User: An exposed phenylalanine sits on a loop of the target, the tRNA-modifying ATPase TsaE from Dyadobacter, at the site a minibinder is designed to cover.

Target: MNEISAIFRFKELSELDSISTELLRIGKDVPVWLFNGNMGAGKTTLIKSICKQLGIKSLVQSPTFALVNEYLSESRQIIYHFDFYRIRHETEALDMGVEEYFDSGNHCFVEWPEKIQSLWPSHYLNLTLNLGDEGERILEVTEIGKHQED

Starting binder: QEVNLSEIQREIARRLGEEGIEDLREFAFRYGDFTVEVPPEEASLGPGNIRIALEISSPEEVYPQRFITSPKFLKRIVEEQ

This is the structural model for those sequences.
Amino acid sequence: MNEISAIFRFKELSELDSISTELLRIGKDVPVWLFNGNMGAGKTTLIKSICKQLGIKSLVQSPTFALVNEYLSESRQIIYHFDFYRIRHETEALDMGVEEYFDSGNHCFVEWPEKIQSLWPSHYLNLTLNLGDEGERILEVTEIGKHQED
Amino acid sequence: QEVNLSEIQREIARRLGEEGIEDLREFAFRYGDFTVEVPPEEASLGPGNIRIALEISSPEEVYPQRFITSPKFLKRIVEEQ
């Protein structure tokens, strides 16, 4: 049974630092994080904040003409940042070896994950970012596959 | 000096899509203050993937940047522009 691990409501970017610290605690043993939300929901801004908490010195931007950006944290952890917006077929992700990245044990932050739904790992953090009725952002976090009963 | 990683990625895509590079270890260029090159380890891992390493420089700072793509994907994206 999957359960919601957290819900965050926020209006200002200054709140992202503490949210990102908590996300890293929630997902510390979950390499693959799937970022859901419409264009402009704030997914890349959230990923930038998470990378800041990891001590990444690189410029963090969504890949535009690449499928994956690779970042190195100050503690020498490798982080992969995917954007599947421009793929047309899952075979494009397969051809680059996306399953190897998902199995690497390194963080994989994935934008537009619905483009590769058949390739999702069994254990992942599902993040859904929406705009609320009063201009706030609502982030729902669910860990999928933590417990396999029976 | 302003840094526009998107413009550098677009220039990489243009060069890879137009030149049809068969030996990726020879792919290297400068774009303003940036150096773009293919790491030797990535060239030896097999077909399809390019790991592109670059440095973004100002007078006081160097930022390593890396991204991974494939020639097939880049060619399609360039043709759609």

What are the answers based on?

Advisor: Every structure and binding outcome is computed, not measured. Substitutions are in the binder, and the residues they contact are the target's unless stated otherwise. Each trial is compared with the working design, the best so far.

User: The first trial is p.Gly46Arg/p.Lys72Ser. Loop residue Gly46 has no steady contact, and Lys72 in helix 2 grazes Asp95. Is the effect on affinity positive, negative or null?

Advisor: Positive, as predicted, so this becomes the working design. Arg46 forms a salt bridge with Glu100, and Ser72 hydrogen-bonds to Asp95. Both suit this acidic patch, so either may be responsible.

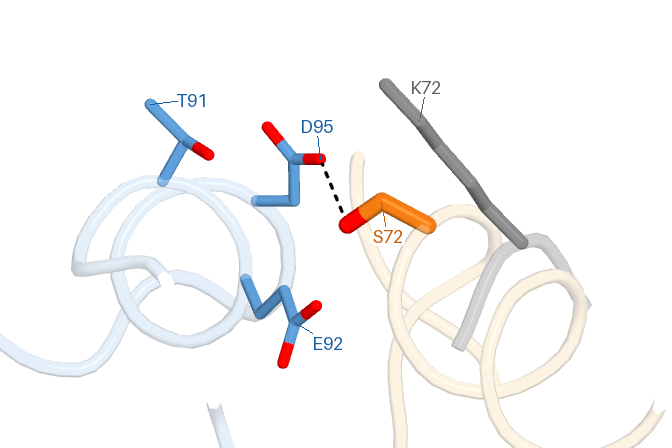
The p.Lys72Ser site near target Glu92 and Asp95, with the old side chain gray, the new orange and target residues blue. Dashes in these pictures mark polar contacts in a single prediction; a bond that most other predictions lack is treated as absent in the text.

User: In p.Val3His/p.Ala13Tyr/p.Arg51Gln/p.Phe67Trp, Val3 brushes Leu59 and Gln61, Ala13 rests on Phe65, Arg51 pairs with Glu70, and Phe67 lies against Ala66. Does the modelled complex tighten or loosen?

Advisor: It loosens in the model. Tyr13, Gln51 and Trp67 find hydrogen bonds, but His3 holds nothing and the Glu70 salt bridge disappears, perhaps outweighing them.

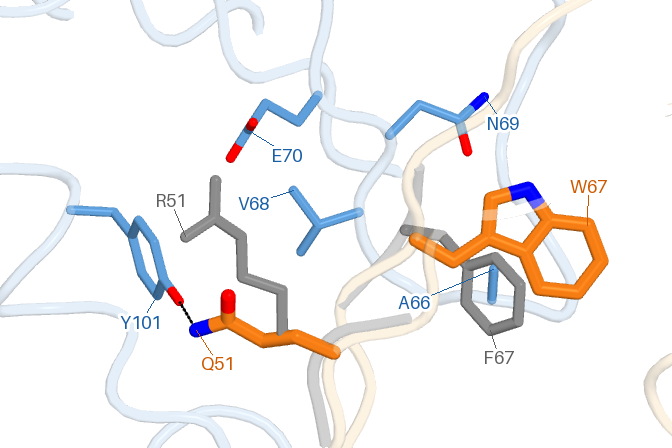
The p.Phe67Trp/p.Arg51Gln sites with target Ala66, Asn69, Glu70 and Tyr101.

User: Loop residue Ser44 has no lasting contact. Should p.Ser44Pro go into affinity maturation?

Advisor: Not on this prediction; it seems to undermine binding. Pro44 makes no contact either, while binder Thr69 and Ser70 lose hydrogen bonds to the target backbone. Any effect is probably indirect.

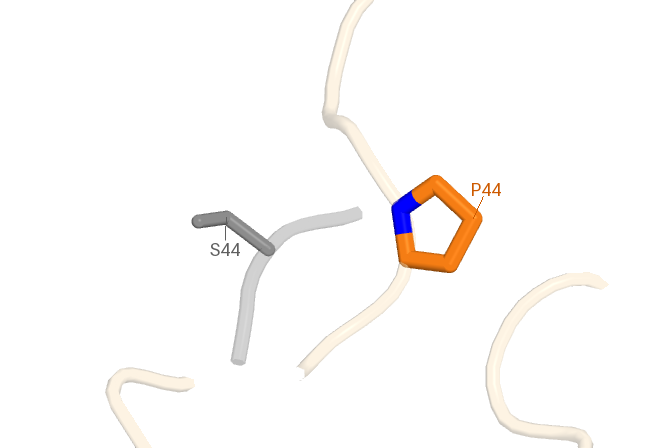
The p.Ser44Pro site, old binder overlaid on the new pose, with no target residue near enough to draw.

User: Asn4 skims Gln61, and Ile77 in helix 2 leans on Phe65 and Arg86. Predict the outcome of p.Asn4Ser/p.Ile77Val on complex formation.

Advisor: It is predicted to be disfavoured. Ser4 loses touch, and Val77 keeps both partners. The same Thr69 and Ser70 bonds go, though the contacts do not explain why.

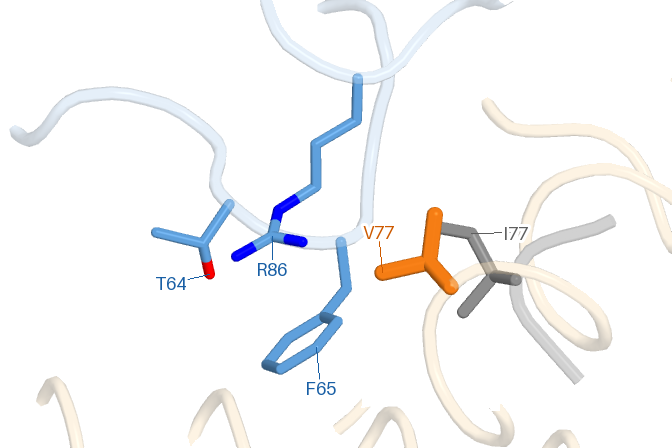
The p.Ile77Val site with target Phe65 and Arg86.

User: Arg10 in helix 1 lies on Phe65, Tyr63 in strand 4 grazes Leu59, and Glu80 in helix 2 pairs with Arg86 and Arg88. Does p.Arg10Lys/p.Tyr63Arg/p.Glu80Lys gain or lose affinity?

Advisor: It loses predicted affinity. Lys10 stays on Phe65, and Arg63 brushes Ser58 and Leu72. Lys80 replaces the salt bridges with a positive charge beside Arg88, making repulsion a likely contributor.

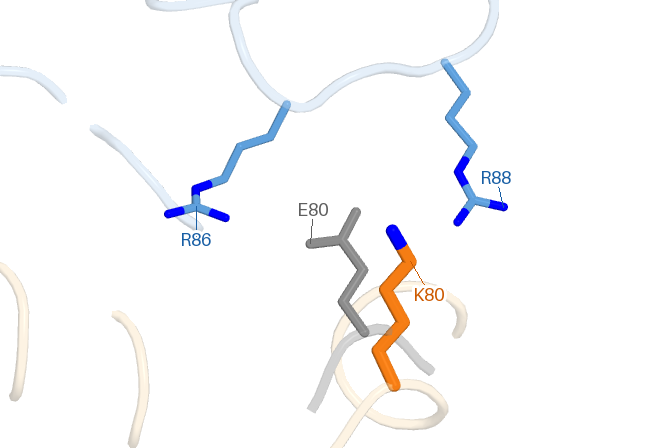
The p.Glu80Lys site with target Arg86 and Arg88.

User: Pro64 in strand 4 has no steady partner. How's binding affected by p.Pro64His?

Advisor: Positively, in the model, and the working design takes it. His64 only skims Ser58, but binder Ser6 gains a hydrogen bond to the Ser62 backbone, and binder Gln9 bonds to Asn69. Removing a rigid proline may let the binder settle differently.

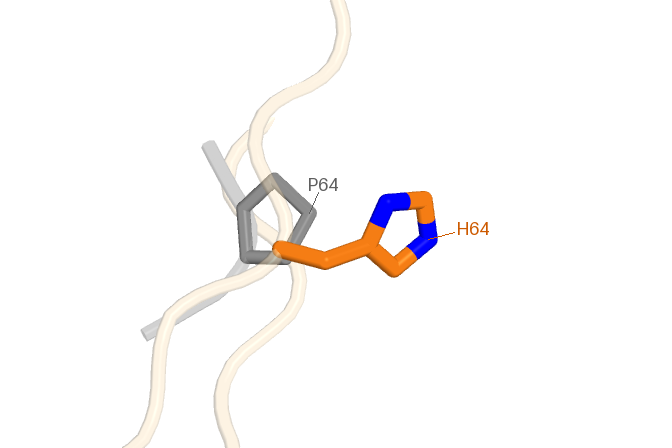
The p.Pro64His site, with no target residue near enough to draw.

User: Ala13 in helix 1, Ser44, and Leu74 in helix 2 currently lack steady contacts. Is p.Ala13Ile/p.Ser44Pro/p.Leu74Phe positive, negative or null for affinity?

Advisor: The prediction is positive, and all three join the working design. Ile13 just reaches Phe65 and Ala66, while Pro44 and Phe74 hold nothing, so contacts explain little. Pro44 was unfavourable alone earlier, suggesting its surroundings matter.

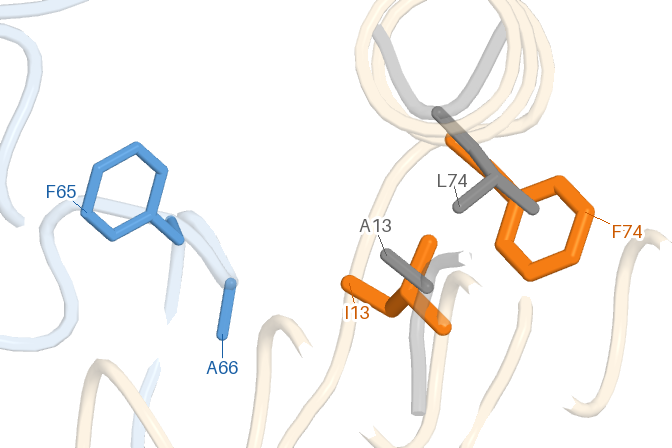
The p.Ala13Ile/p.Leu74Phe sites with target Phe65 and Ala66.

User: Pro39 has no partner, and Tyr63 rests on Leu59. Phe73 in helix 2 nestles among Phe65, Ala66, Leu67, Arg86, Ile87 and Glu92. Does p.Pro39Arg/p.Tyr63Glu/p.Phe73Tyr tighten or loosen the complex?

Advisor: Neither; modelled binding is about the same, so the working design stays. Arg39 makes no contact. Tyr73 retains only Leu67, Ile87 and Glu92, but Glu63 hydrogen-bonds to the Leu59 backbone, possibly compensating.

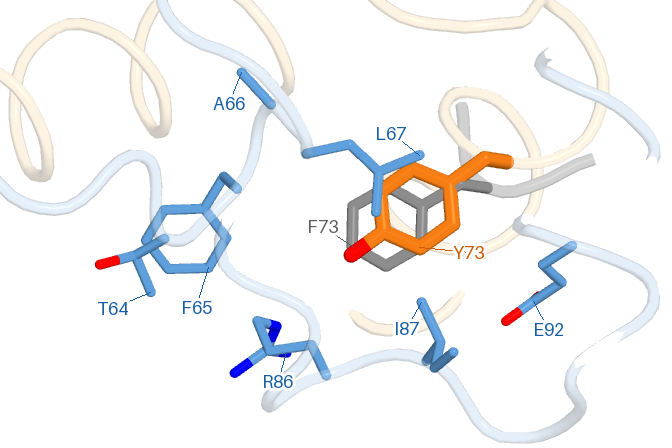
The p.Phe73Tyr site with target Phe65, Leu67, Ile87 and Glu92.

User: With Arg10 on Phe65 and Phe73 in that pocket, should p.Arg10Lys/p.Phe73Tyr go into maturation?

Advisor: No; it is predicted to undermine binding severely. Lys10 keeps Phe65. Tyr73 bonds to the Thr64 backbone but packs against only Ala66 and Leu67. Its hydroxyl may fit this largely nonpolar pocket poorly.

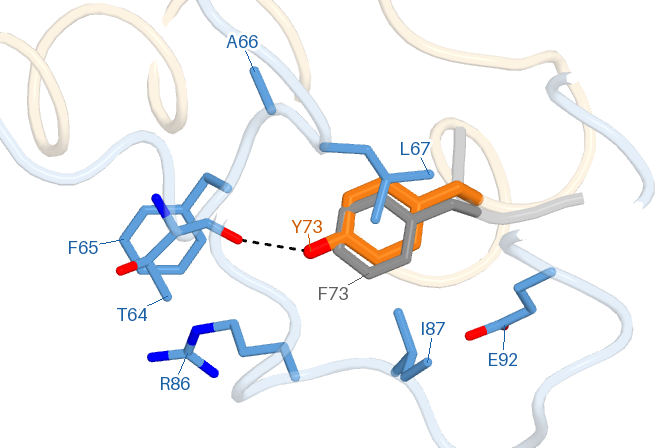
The p.Phe73Tyr site with target Thr64, Ala66 and Leu67.

User: Near the Phe73 pocket, binder Arg76 pairs with Glu92, bonds to the Arg86 backbone and lies against Arg88, while Ile77 grazes Phe65. What does p.Phe73Tyr/p.Arg76Gln/p.Ile77Leu do to complex formation?

Advisor: It is predicted to disfavour it. Leu77 settles on Phe65, but Tyr73 keeps only Leu67 and Glu92, and Gln76 only Arg88. Thinner packing and the lost salt bridge could both matter.

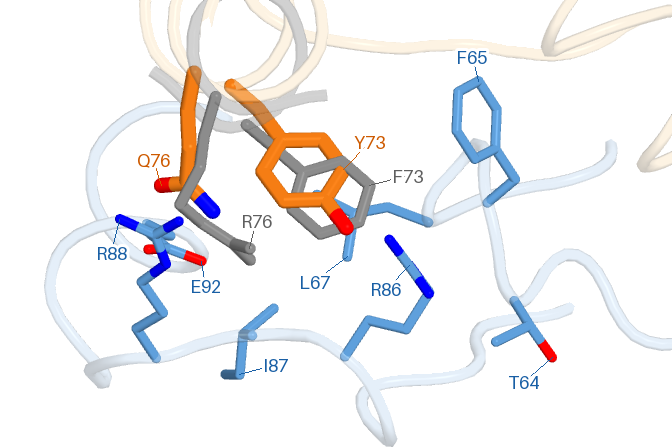
The p.Phe73Tyr/p.Arg76Gln sites with target Leu67, Arg86, Arg88 and Glu92.

User: Tyr63 sits against Leu59. Tell me whether p.Tyr63Met gains or loses affinity.

Advisor: It loses a great deal of predicted affinity. Met63 still meets Leu59, but binder Asn49 and Thr69 lose hydrogen bonds. Local contacts do not explain the drop, and glutamate was tolerated here in combination, so a ring seems not to be essential.

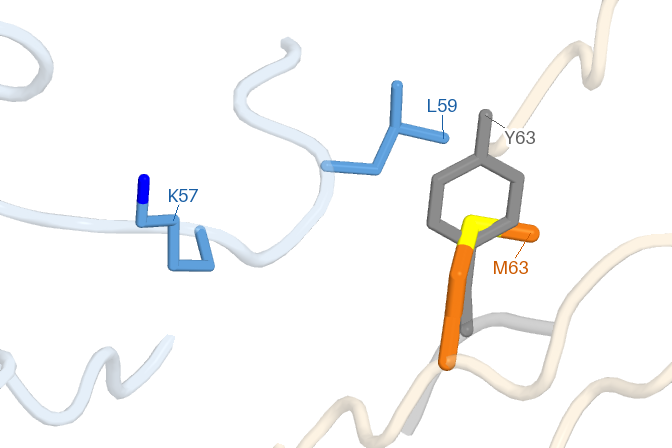
The p.Tyr63Met site with target Lys57 and Leu59.

User: Leu5 in helix 1 lies on Gln61 and bonds to it through its backbone. Arg66 in strand 4 touches Glu70 and pairs backbones with it. How's binding affected by p.Leu5Glu/p.Arg66Lys?

Advisor: Very negatively, in the model. Lys66 preserves the pairing, and Glu5 finds Lys48, Leu59 and Gln61. However, the binder shifts and its Val3 lets go, which may cost more than the new salt bridge supplies.

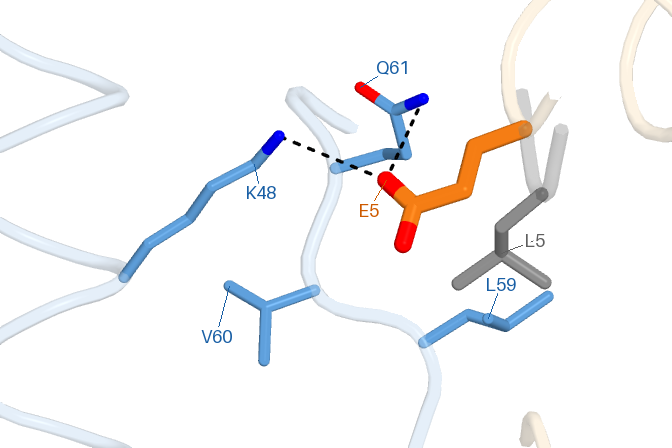
The p.Leu5Glu site with target Lys48, Leu59 and Gln61, old binder overlaid on the new pose.

User: Gln9 in helix 1 touches Ala66 and bonds to Asn69, while Arg51 in strand 3 pairs with Glu70. Is p.Gln9Lys/p.Arg51Trp positive, negative or null?

Advisor: Predicted affinity falls sharply. Lys9 turns to Gln61 and Phe65, Trp51 holds nothing, and binder Val3 and Leu5 lose their bonds to Gln61. Losing the Glu70 salt bridge is again a suspect.

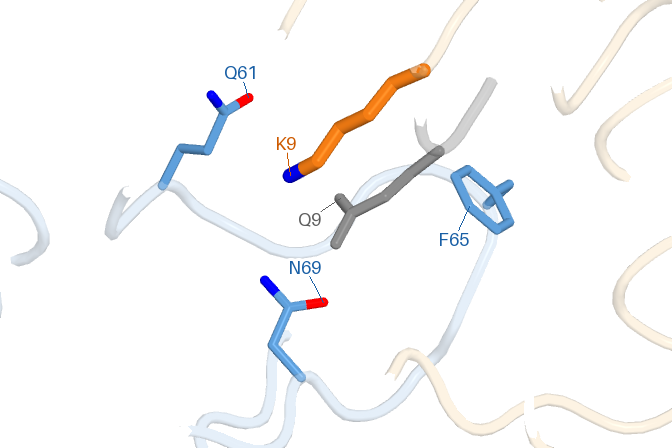
The p.Gln9Lys site with target Gln61, Phe65 and Asn69, old binder overlaid on the new pose.

User: In helix 1, Ser6 and Glu7 skim the Phe65 loop. Loop residue Ser70 bonds to the Glu92 backbone and touches Asp95 and Met96. Does p.Ser6Gln/p.Glu7Trp/p.Ser70Arg tighten or loosen the complex?

Advisor: The modelled complex loosens greatly. Gln6 bonds to Ser62 and Thr64, Trp7 has no partner, and Arg70 bonds to the Asp95 backbone instead. Binder Ile68 and Thr69 lose contacts, so the added bulk may disturb strand 4.

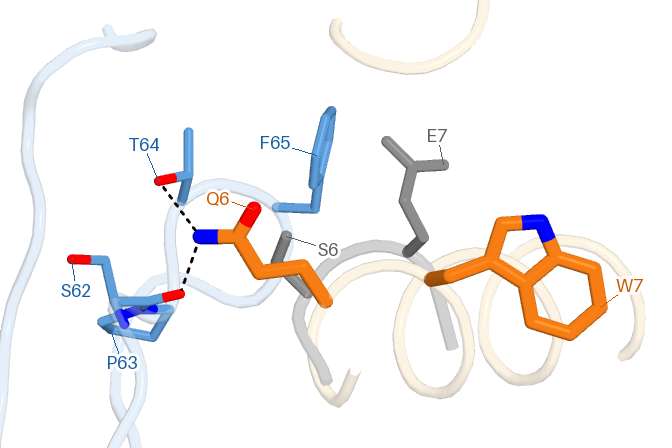
The p.Ser6Gln/p.Glu7Trp sites with target Ser62, Thr64 and Phe65.

User: Arg66 pairs backbones with Glu70, and Phe73 fills its pocket. Should p.Arg66Lys/p.Phe73Tyr go into maturation?

Advisor: No; predicted binding weakens. Lys66 keeps the same contacts. Tyr73 bonds to the Thr64 backbone but leaves Phe65, Ala66 and Glu92, again suggesting a poorer fit, though it is never tested alone.

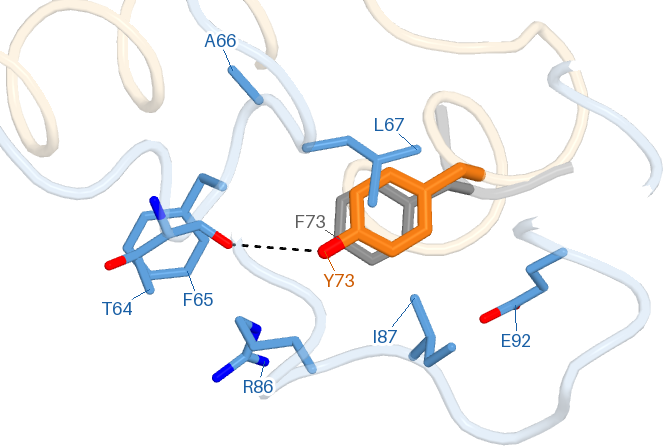
The p.Phe73Tyr site with target Thr64, Leu67, Arg86 and Ile87.

User: Asn49 bonds to Met96 and Tyr101, Phe67 rests on Ala66, Pro71 grazes Asp95, and Arg76 engages Arg86, Arg88 and Glu92. Predict complex formation for p.Asn49His/p.Phe67Val/p.Pro71Ala/p.Arg76Met.

Advisor: It is predicted to be strongly disfavoured. His49 trades Tyr101 for Asp95, Val67 adds Phe65 and Asn69, Ala71 loses touch, and Met76 merely rests on Arg86. The lost Glu92 salt bridge may contribute, but the binder also shifts, obscuring individual effects.

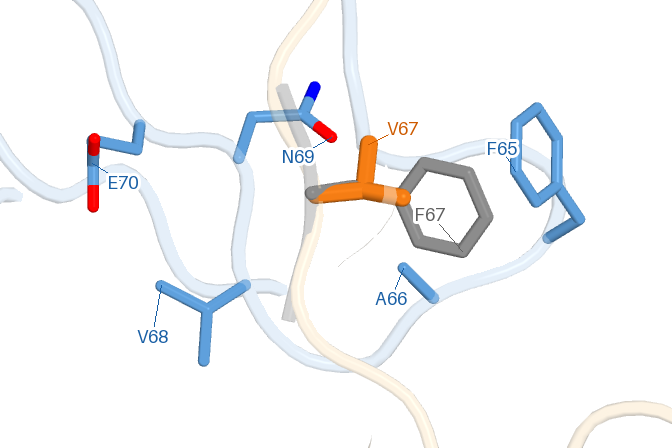
The p.Phe67Val site with target Phe65, Ala66 and Asn69.

User: Arg10 lies on Phe65, while strand residues Arg30, Pro39 and Glu55 have no steady contacts. Does p.Arg10Lys/p.Arg30Glu/p.Pro39Arg/p.Glu55Lys gain or lose affinity?

Advisor: It gains predicted affinity and becomes the working design. Lys10 keeps Phe65, and the others remain off the interface. The benefit may be indirect: binder Pro44 now bonds through its backbone to Tyr101, and binder Leu45 meets Tyr80 and Ser104.

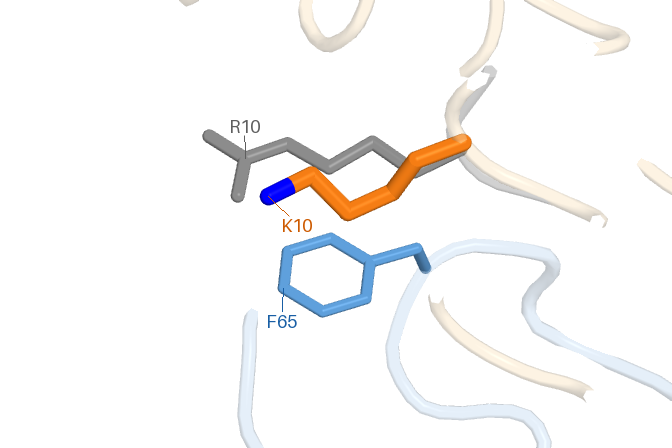
The p.Arg10Lys site with target Phe65.

User: Which design is best overall?

Advisor: That last one, with a confidently modelled interface and far better predicted binding than the start.

Final binder: QEVNLSEIQKEIIRRLGEEGIEDLREFAFEYGDFTVEVRPEEAPLRPGNIRIALKISSPEEVYHQRFITSPSFFKRIVEEQ

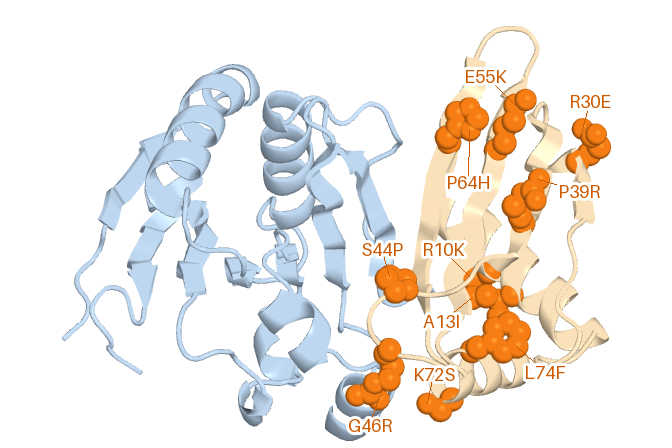
The final complex, target pale blue and binder pale orange, with side chains changed from the start as orange spheres.

User: What does this target want from a binder?

Advisor: The predictions favour a strand whose Arg66 and Ile68 pair backbones with target Glu70 and Val68, with binder Thr69 bonding to target Ala66. They favour phenylalanine at binder position 73, in the pocket beside target Phe65, and a long side chain at 10 lying on Phe65 itself.

Charges should be complementary: binder Arg46, Arg51 and Arg76 face target Glu100, Glu70 and Glu92, and binder Glu80 faces target Arg86 and Arg88. At the edges, nonpolar binder Val3, Leu5 and Tyr63 cover target Leu59 and Gln61, while binder Leu45 covers Tyr80 and Tyr101. Histidine is preferred to proline at binder position 64.

The predictions discourage methionine at 63 and, less certainly because these came in combinations, tyrosine at 73, a positive charge at 80, bulk at 70, and giving up the arginines at 51 or 76.